The target, a bacterial GFA family protein: MADVLTGSCLCGGVRFELTEPPLSASYCHCTRCQKRTGTAASPQARIVPGSIRVTGDELVRAYEPPDGFPKAFCSACGSALWSINPDTGQIASIRMSLFDDDPGVRPSYRQFTAYAAEWEPIPDDGLPHYPERPPPQPG

The starting binder, an antibody Fv: VH: QITLKESGPTLVKPTQTLTLTCTFSGFSLSTFLLRVSWIRQPPGKALEWLASITHDGKKHYNPSLKSRLTVTKDTSKNQVVLTMTNMDPVDTATYYCARGNQYGDDYWGQGTLVTVSS VL: DIQMTQSPSSLSTSVGDRVTITCRASQDVYRVLAWYQQKPGKAPKLLIYDADTLQSGVASRFSGSGSGTDFTFTISSLQPEDVATYFCQQYDSLPFTFGQGTKLEIK

Backbone model:
């Protein structure tokens, strides 16, 4: 009887369930995240590989950059969904806005702040800023 | 109905190059996140993953078989081809192709036994 | 390379018995583990993926559990048609690797 976190895109056509809590969360300020979400920063949750079940796969499409992680979105409503490990196909991180309820994790740092949008100041919230990708973290 | 079938020579001599073709139907390798893998099983022994090619053409190889392997695809013909150079009797095995995604290898061909002997 | 070690290597038991097979990964593979059934002379068949999710069309007597490095495969009530070799596979990281197999026979 594990607690199951659920979420969906805006139209409800793509849904997911997580069978384990996310490992961590962060804000990404990179220009790819800004453009694909239409926001100054993207709050994202890293998930346990193999813990996610998706319905509505037929609506999922991805932009596949020449390097880096494919970026999934709903083809019906445009909602940004998650990044995908290109070597294994595993879902790596989920847009935190997709959860139906509070996922229980909070962003603990801001990454790629060197590329932060000039038109929206980063809040003075005490989170560490990494100008680029942060060093690997335990757990 | 999803099917895969391996074809190619069943007997090769040591040092020769093996070329195997996987012909599949019921899916397209252009579908996001799909891959076709080559996996072998020596008689009575464990399965060994050899190589994969993904929907976007990215190729992955078992590092233990360094530079003996090449995998290519022809999406329009629904074919994936494995080439393995410098065959040796220890490479005698049943060779499978399999379709996979982020959930493992869900469809396998029947396999083809390749015997390497002088 | 992640080594996958199964236990036991063979097992002989009776129709109706509960069968348990374990798989240990040399590194954390999270939940990214599959179980396959292979009958003699046949290709492997996927039974379970992501540690505990039944593949479509697979009988409910098969189940899986575990995460991280220790995984268990269970047949709740052995049937005659379940005579086969069973093996695990991690697909969390390249190269993908398989367990050596567990040969299951009926007494």
């Amino acid at each position: 009887m594990a607690d199951v976190l659920t979420g969906s895109c805006l139209c409800g056509g793509v849904r997911f369930e997580l069978t384990e809590p996310p490992l961590s969360a962060s804000y990404c300020h990179c220009t790819r995240c800004q453009k694909r979400t239409g926001t100054a920063a993207s709050p994202q949750a890293r998930i346990v590989p193999g813990s996610i079940r998706v319905t509505g796969d037929e609506l999922v499409r991805a932009y596949e950059p020449p390097d880096g992680f494919p970026k999934a979105f709903c083809s019906a409503c445009g909602s940004a969904l998650w990044s995908i490990n290109p070597d294994t196909g595993q879902i790596a991180s989920i847009r935190m806005s997709l959860f139906d309820d509070d996922p229980g994790v909070r962003p603990s740092y801001r990454q790629f702040t060197a590329y932060a949008a000039e038109w929206e100041p980063i809040p003075d919230d005490g989170l560490p800023h990494y100008p680029e990708r942060p060093p690997p973290q335990p757990g | 109905q999803i099917t895969l079938k391996e074809s190619g020579p069943t007997l090769v001599k040591p040092t020769q190059t093996l070329t195997l073709t996987c012909t599949f139907s019921g899916f397209s390798l252009s579908t996001f996140l799909l891959r076709v893998s080559w996996i072998r099983q020596p008689p009575g022994k464990a399965l060994e993953w050899l190589a994969s090619i993904t929907h976007d053409g990215k190729k992955h190889y078992n590092p233990s078989l360094k530079s003996r392997l090449t995998v290519t695809k022809d999406t329009s013909k629904n074919q994936v081809v494995l080439t393995m150079t410098n065959m040796d009797p220890v490479d005698t095995a049943t060779y499978y192709c399999a379709r996979g995604n982020q959930y493992g290898d869900d469809y396998w061909g029947q396999g083809t036994l390749v015997t390497v002997s002088s | 390379d992640i080594q996958m070690t199964q236990s036991p290597s063979s097992l002989s038991t009776s129709v109706g018995d509960r069968v348990t097979i374990t798989c240990r990964a040399s590194q954390d593979v999270y939940r990214v583990l599959a179980w396959y059934q292979q009958k003699p002379g046949k290709a492997p068949k996927l039974l379970i993926y992501d540690a505990d999710t039944l593949q479509s069309g697979v009988a409910s007597r098969f189940s899986g559990s575990g995460s991280g490095t220790d995984f268990t495969f269970t047949i709740s009530s052995l049937q005659p048609e379940d005579v086969a070799t069973y093996f695990c596979q991690q697909y969390d990281s390249l190269p993908f690797t398989f367990g050596q197999g567990t040969k299951l026979e009926i007494k």

The site combines strands and loops. The heavy chain covers target A62, E64, P70 and I84, the light chain meets target E20, V48 to S51 and R53, and both reach the target loop from D87 to Q90. Binder residues are marked heavy or light and numbered sequentially along each chain. Every structure and binding outcome here is computed rather than measured. Each design modifies the template, the best design so far.

What do heavy L33I in CDR-H1 and heavy D56E in CDR-H2 do? They are predicted to be neutral, and the template stays. Heavy I33 loses the leucine's contact with target I84. Heavy E56 packs against target E64 but still puts two negative charges together. New contacts elsewhere, including a hydrogen bond from heavy Y103 to the target backbone, bring no net gain.

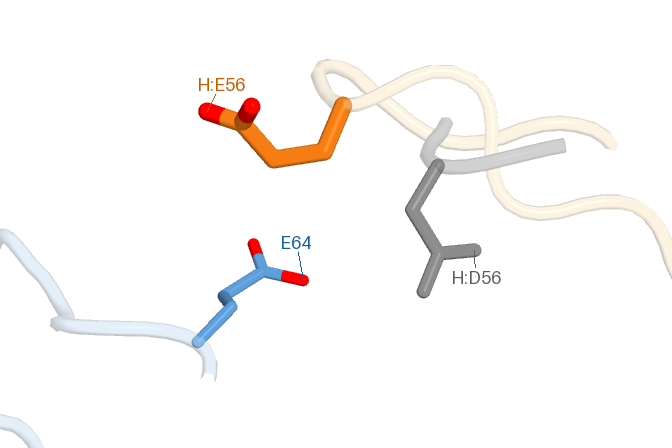
Heavy D56E beside target E64, with the old side chain gray, the new one orange and the target blue. These views use one predicted model apiece and draw its polar contacts as dashes; the text follows the consensus of the predictions, so the two can differ.

What about heavy D56N with light D50N and T53V in CDR-L2? This design ranks better and becomes the template. Heavy N56 hydrogen-bonds to target E64, plausibly relieving the repulsion that both acids create. Target R53 loses its salt bridge with light 50 and its hydrogen bond with light 53, where valine now rests against it. No single edit can take the credit.

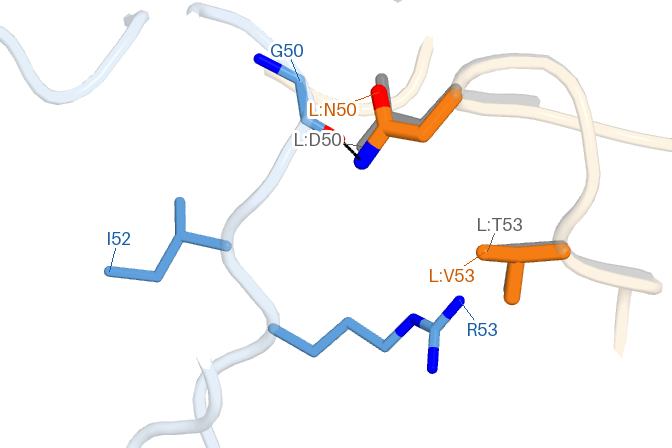
Light D50N and T53V with target G50, I52 and R53.

Does light D92S in CDR-L3 matter? Predicted affinity is about unchanged, so the edit is dropped. The aspartate only grazes target P49 and T88, and serine grazes T88 alone, so little seems to be at stake.

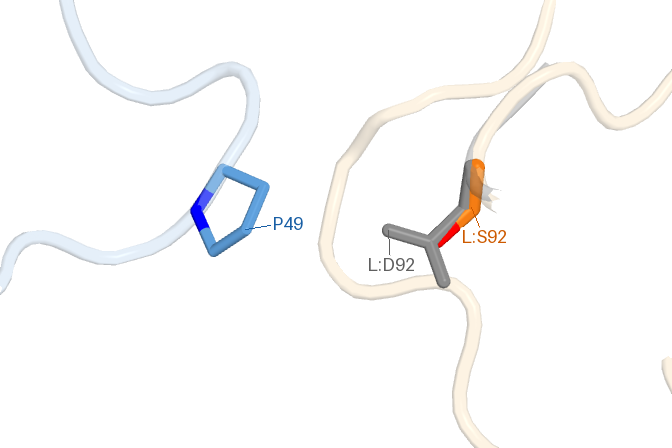
Light D92S near target P49.

How does light V53S fare? It ranks level with the template, and valine stays. The smaller serine hardly reaches target R53, which suggests that the valine's packing contributes little.

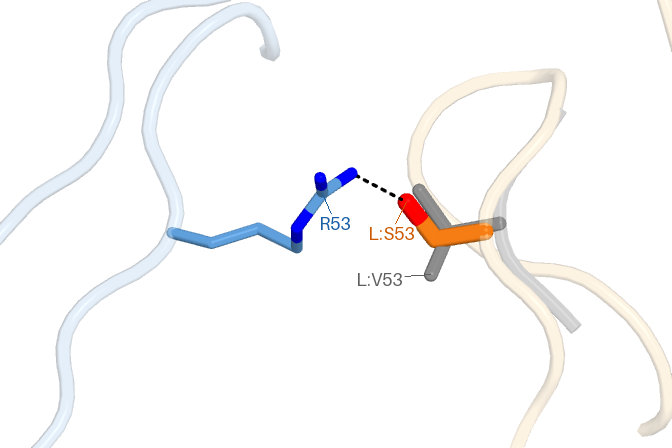
Light V53S beside target R53.

What follows from heavy F32Q, heavy H60Y and light R31K? Predicted affinity decreases, and none is kept. Heavy Q32 gives up the ring's contacts with target A62, E64 and I84. In CDR-L1, light K31 retains only target G50, losing the E20 salt bridge, the P49 backbone hydrogen bond and the other packing. Heavy Y60 adds a hydrogen bond to the backbone of target P86, while heavy K58 loses its salt bridge to target D87. The losses probably outweigh the gains.

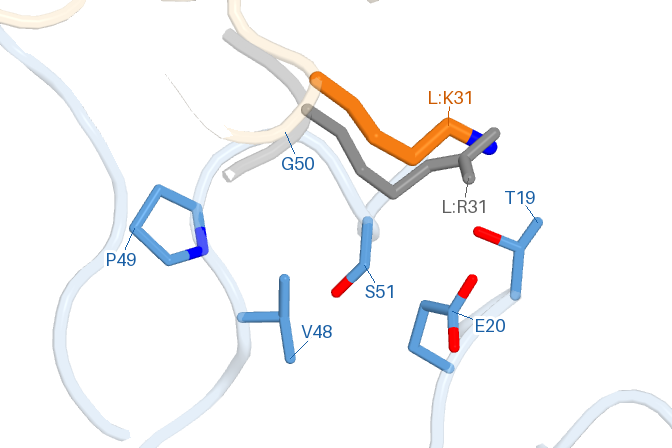
Light R31K with target E20 and V48 to S51.

How do heavy Y103M in CDR-H3 and light V53Y compare with the template? They come out behind in the prediction and are discarded. Methionine loses the tyrosine's faint contact with target I52 and V54, while light Y53 touches target T19 as well as R53. These contacts do not clearly explain the decline.

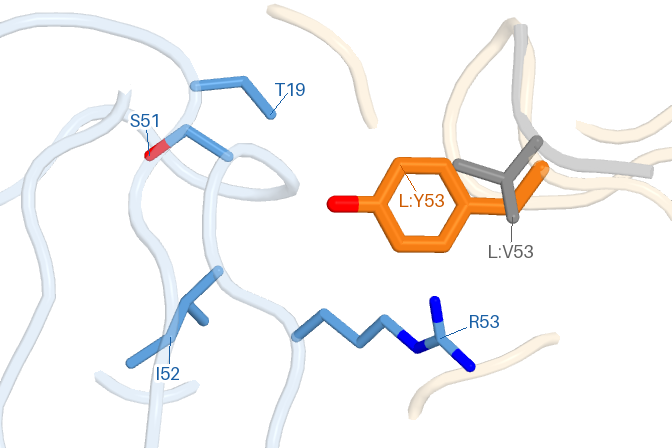
Light V53Y with target T19 and R53.

What happens with light R31L alone? Predicted affinity increases, making this the template. Leucine gives up the salt bridge to target E20 but, unlike the earlier lysine, keeps the packing on target V48, G50 and S51 and the backbone bond to P49. Fitting this loop appears to matter more than carrying a charge. Elsewhere, light L94 gains contact with target D87, and light V53 slips off target R53.

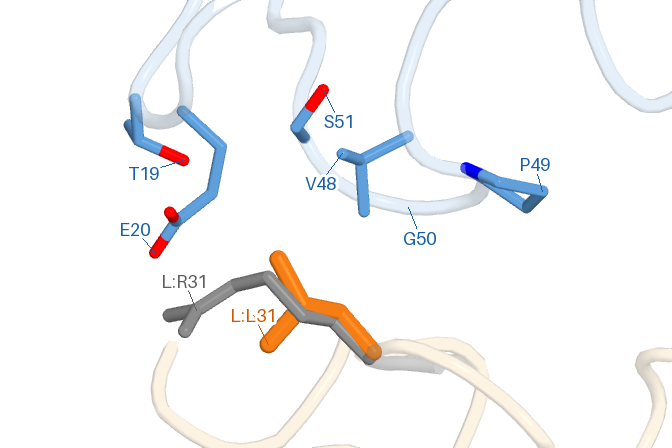
Light R31L with target E20 and V48 to S51.

What is the effect of heavy K58S with light D92S and S93E? The set is predicted to be neutral and is not adopted. In this template heavy K58 only brushes target P86, and serine has no stable partner. Both light positions remain at the fringe of target T88.

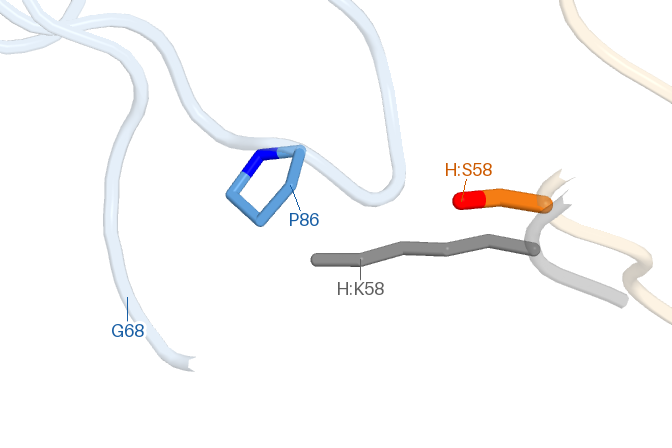
Heavy K58S near target G68 and P86.

And heavy K58S with light S93E, leaving light D92 in place? The ranking is about the same, and the template stands. Neither new residue holds a contact, but the old ones only skimmed target P86 and T88, respectively.

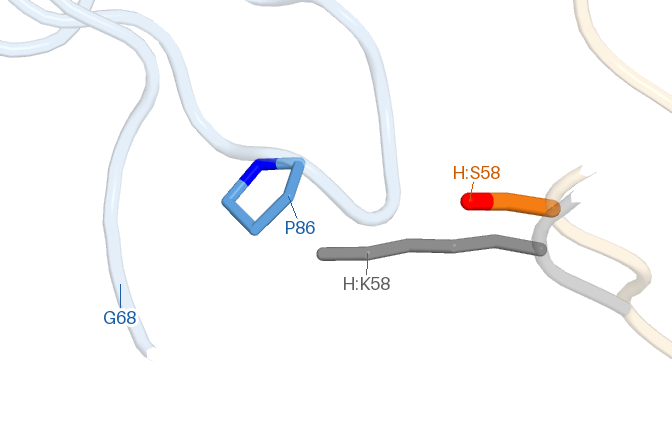
Heavy K58S, with target G68 and P86 drawn.

Where does pairing light Y91R with light S93E lead? The pair comes out ahead in the prediction and joins the template. Both new CDR-L3 residues merely graze target T88, so their own contacts do not explain the gain. Heavy R35 acquires a hydrogen bond to the backbone of target D87, suggesting an indirect effect. Light S93E has appeared in neutral designs, but light Y91R is not tested alone.

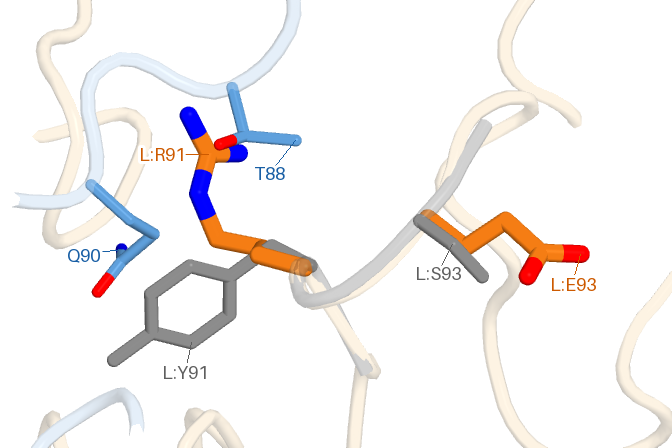
Light Y91R and S93E near target T88 and Q90.

What do heavy R35T and light V32F do together? The design ranks far worse and is rejected. It yields no reliable bound structure, so its contacts are unknown. Threonine is probably too short to reach target D87 as heavy R35 does, and phenylalanine may crowd the spot where light V32 meets target P49 and Q90. Either could be responsible.

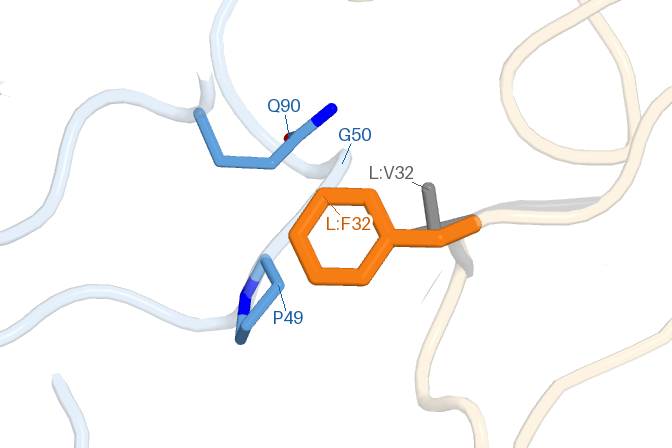
Light V32F laid onto the template's pose, with target P49, G50 and Q90.

How are heavy Q102Y in CDR-H3 and light V53Y received? They are disfavored by the calculation and left behind. Heavy Y102 keeps the contact with target G89 and the backbone hydrogen bond to Q90, and adds packing on Q90. Light Y53 lies against target R53, as the template's valine again does. The contacts offer no clear cause, though both designs containing light V53Y rank worse.

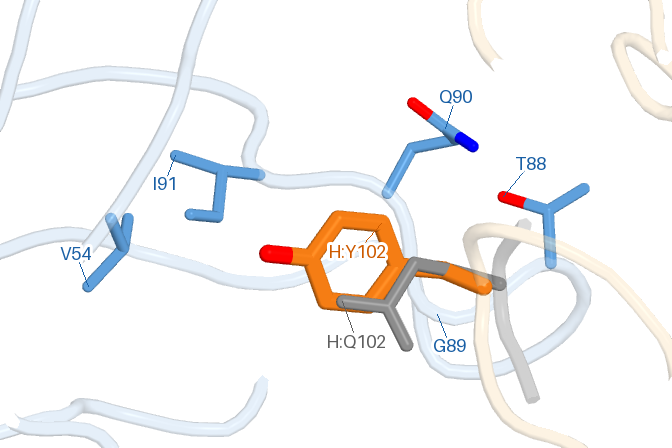
Heavy Q102Y with target G89 and Q90.

What comes of heavy H60L, heavy Q102F and light L31F? Predicted affinity decreases sharply, and the template stays. Heavy L60 still touches target D87, but its side chain cannot make the histidine's hydrogen bond. Heavy F102 preserves the glutamine's contacts, while light F31 trades target S51 for E20. Placing nonpolar groups against two acids may be costly, but the edits cannot be separated.

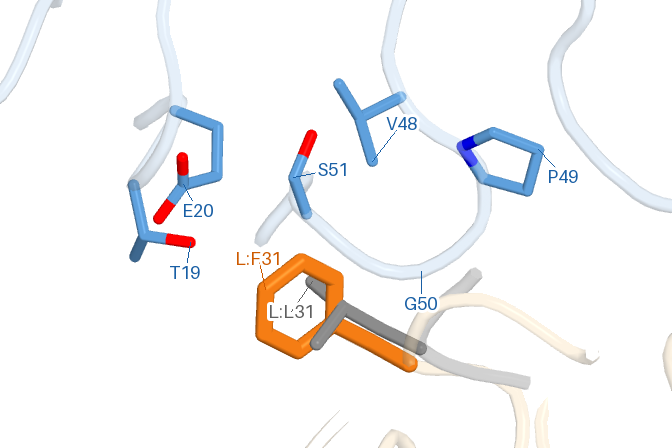
Light L31F with target E20 and V48 to S51.

What about heavy L33F with light Y30W and D92S? The combination is predicted to be deleterious and is set aside. Heavy F33 loses target I84, and light W30 keeps target P49 but loses V48. Since light D92S was neutral alone in an earlier template, poor fit of one or both larger rings is the likelier cause.

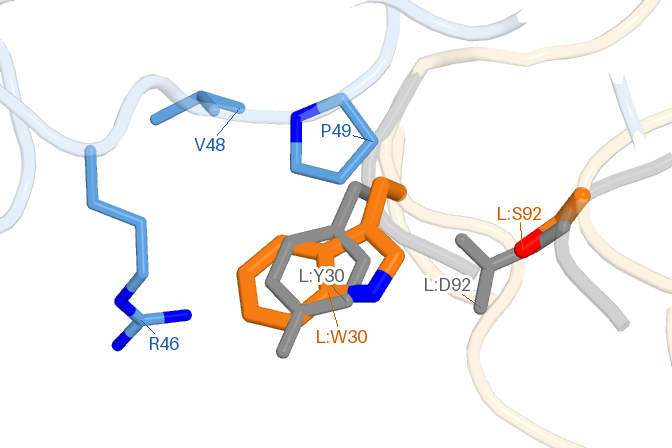
Light Y30W and D92S with target R46, V48 and P49.

Does light F96T in CDR-L3 change anything? It ranks worse, so phenylalanine stays. The ring sits against target T88, whereas threonine makes no lasting contact, presumably because it is too short.

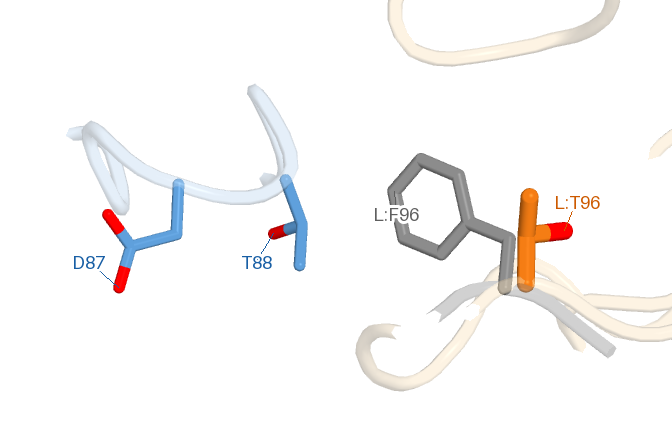
Light F96T near target D87 and T88.

How does light V53D compare? It is predicted to be neutral and is not retained. Aspartate replaces packing on target R53 with a salt bridge. Light D52 already pairs with that arginine, so another acid may only repay its cost of shedding water.

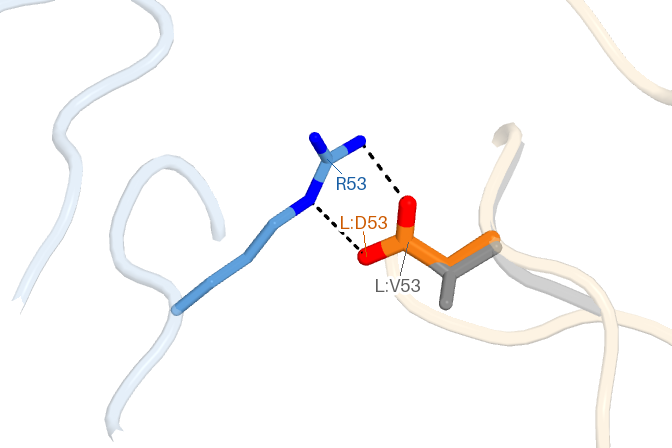
Light V53D beside target R53.

The best design carries heavy D56N and light R31L, D50N, T53V, Y91R and S93E. It ranks far better than the start, and its interface is predicted with confidence.

Its sequence: VH: QITLKESGPTLVKPTQTLTLTCTFSGFSLSTFLLRVSWIRQPPGKALEWLASITHNGKKHYNPSLKSRLTVTKDTSKNQVVLTMTNMDPVDTATYYCARGNQYGDDYWGQGTLVTVSS VL: DIQMTQSPSSLSTSVGDRVTITCRASQDVYLVLAWYQQKPGKAPKLLIYNADVLQSGVASRFSGSGSGTDFTFTISSLQPEDVATYFCQQRDELPFTFGQGTKLEIK

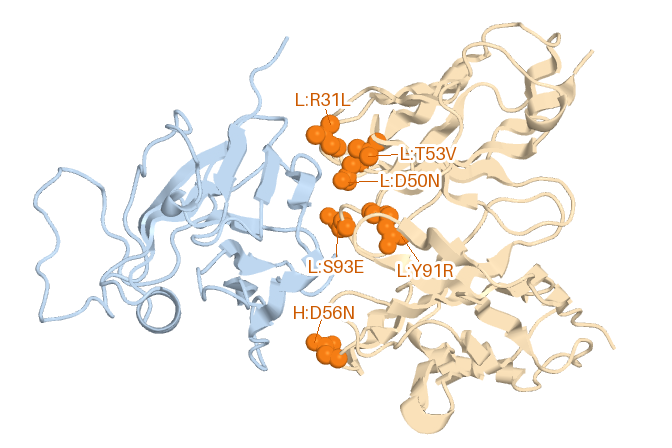
The whole final complex, with the target pale blue, the binder pale orange and side chains that differ from the start as orange spheres.

On the heavy chain, the predictions favor hydrophobic F32 and L33 over the patch around target I84, and hydrogen-bonding H55 and N56, rather than an acid, beside target E64. Donors at heavy R35 and H60 engage target D87, while heavy Q102 meets target G89 and Q90.

On the light chain, they favor Y30 and the modestly sized aliphatic L31 and V32 around target V48 to S51, plus the F96 ring against target T88. Light D52 supplies the salt bridge to target R53, and valine, serine and aspartate serve about equally at light 53. Light R91 and E93 are favored as a pair despite little direct contact.

The predictions argue against shrinking light F96. With less certainty, because those edits come in groups, they also disfavor removing the heavy F32 ring, losing the donors to target D87, or introducing bulkier aromatics at light 30 to 32, light 53, heavy 33 or heavy 102.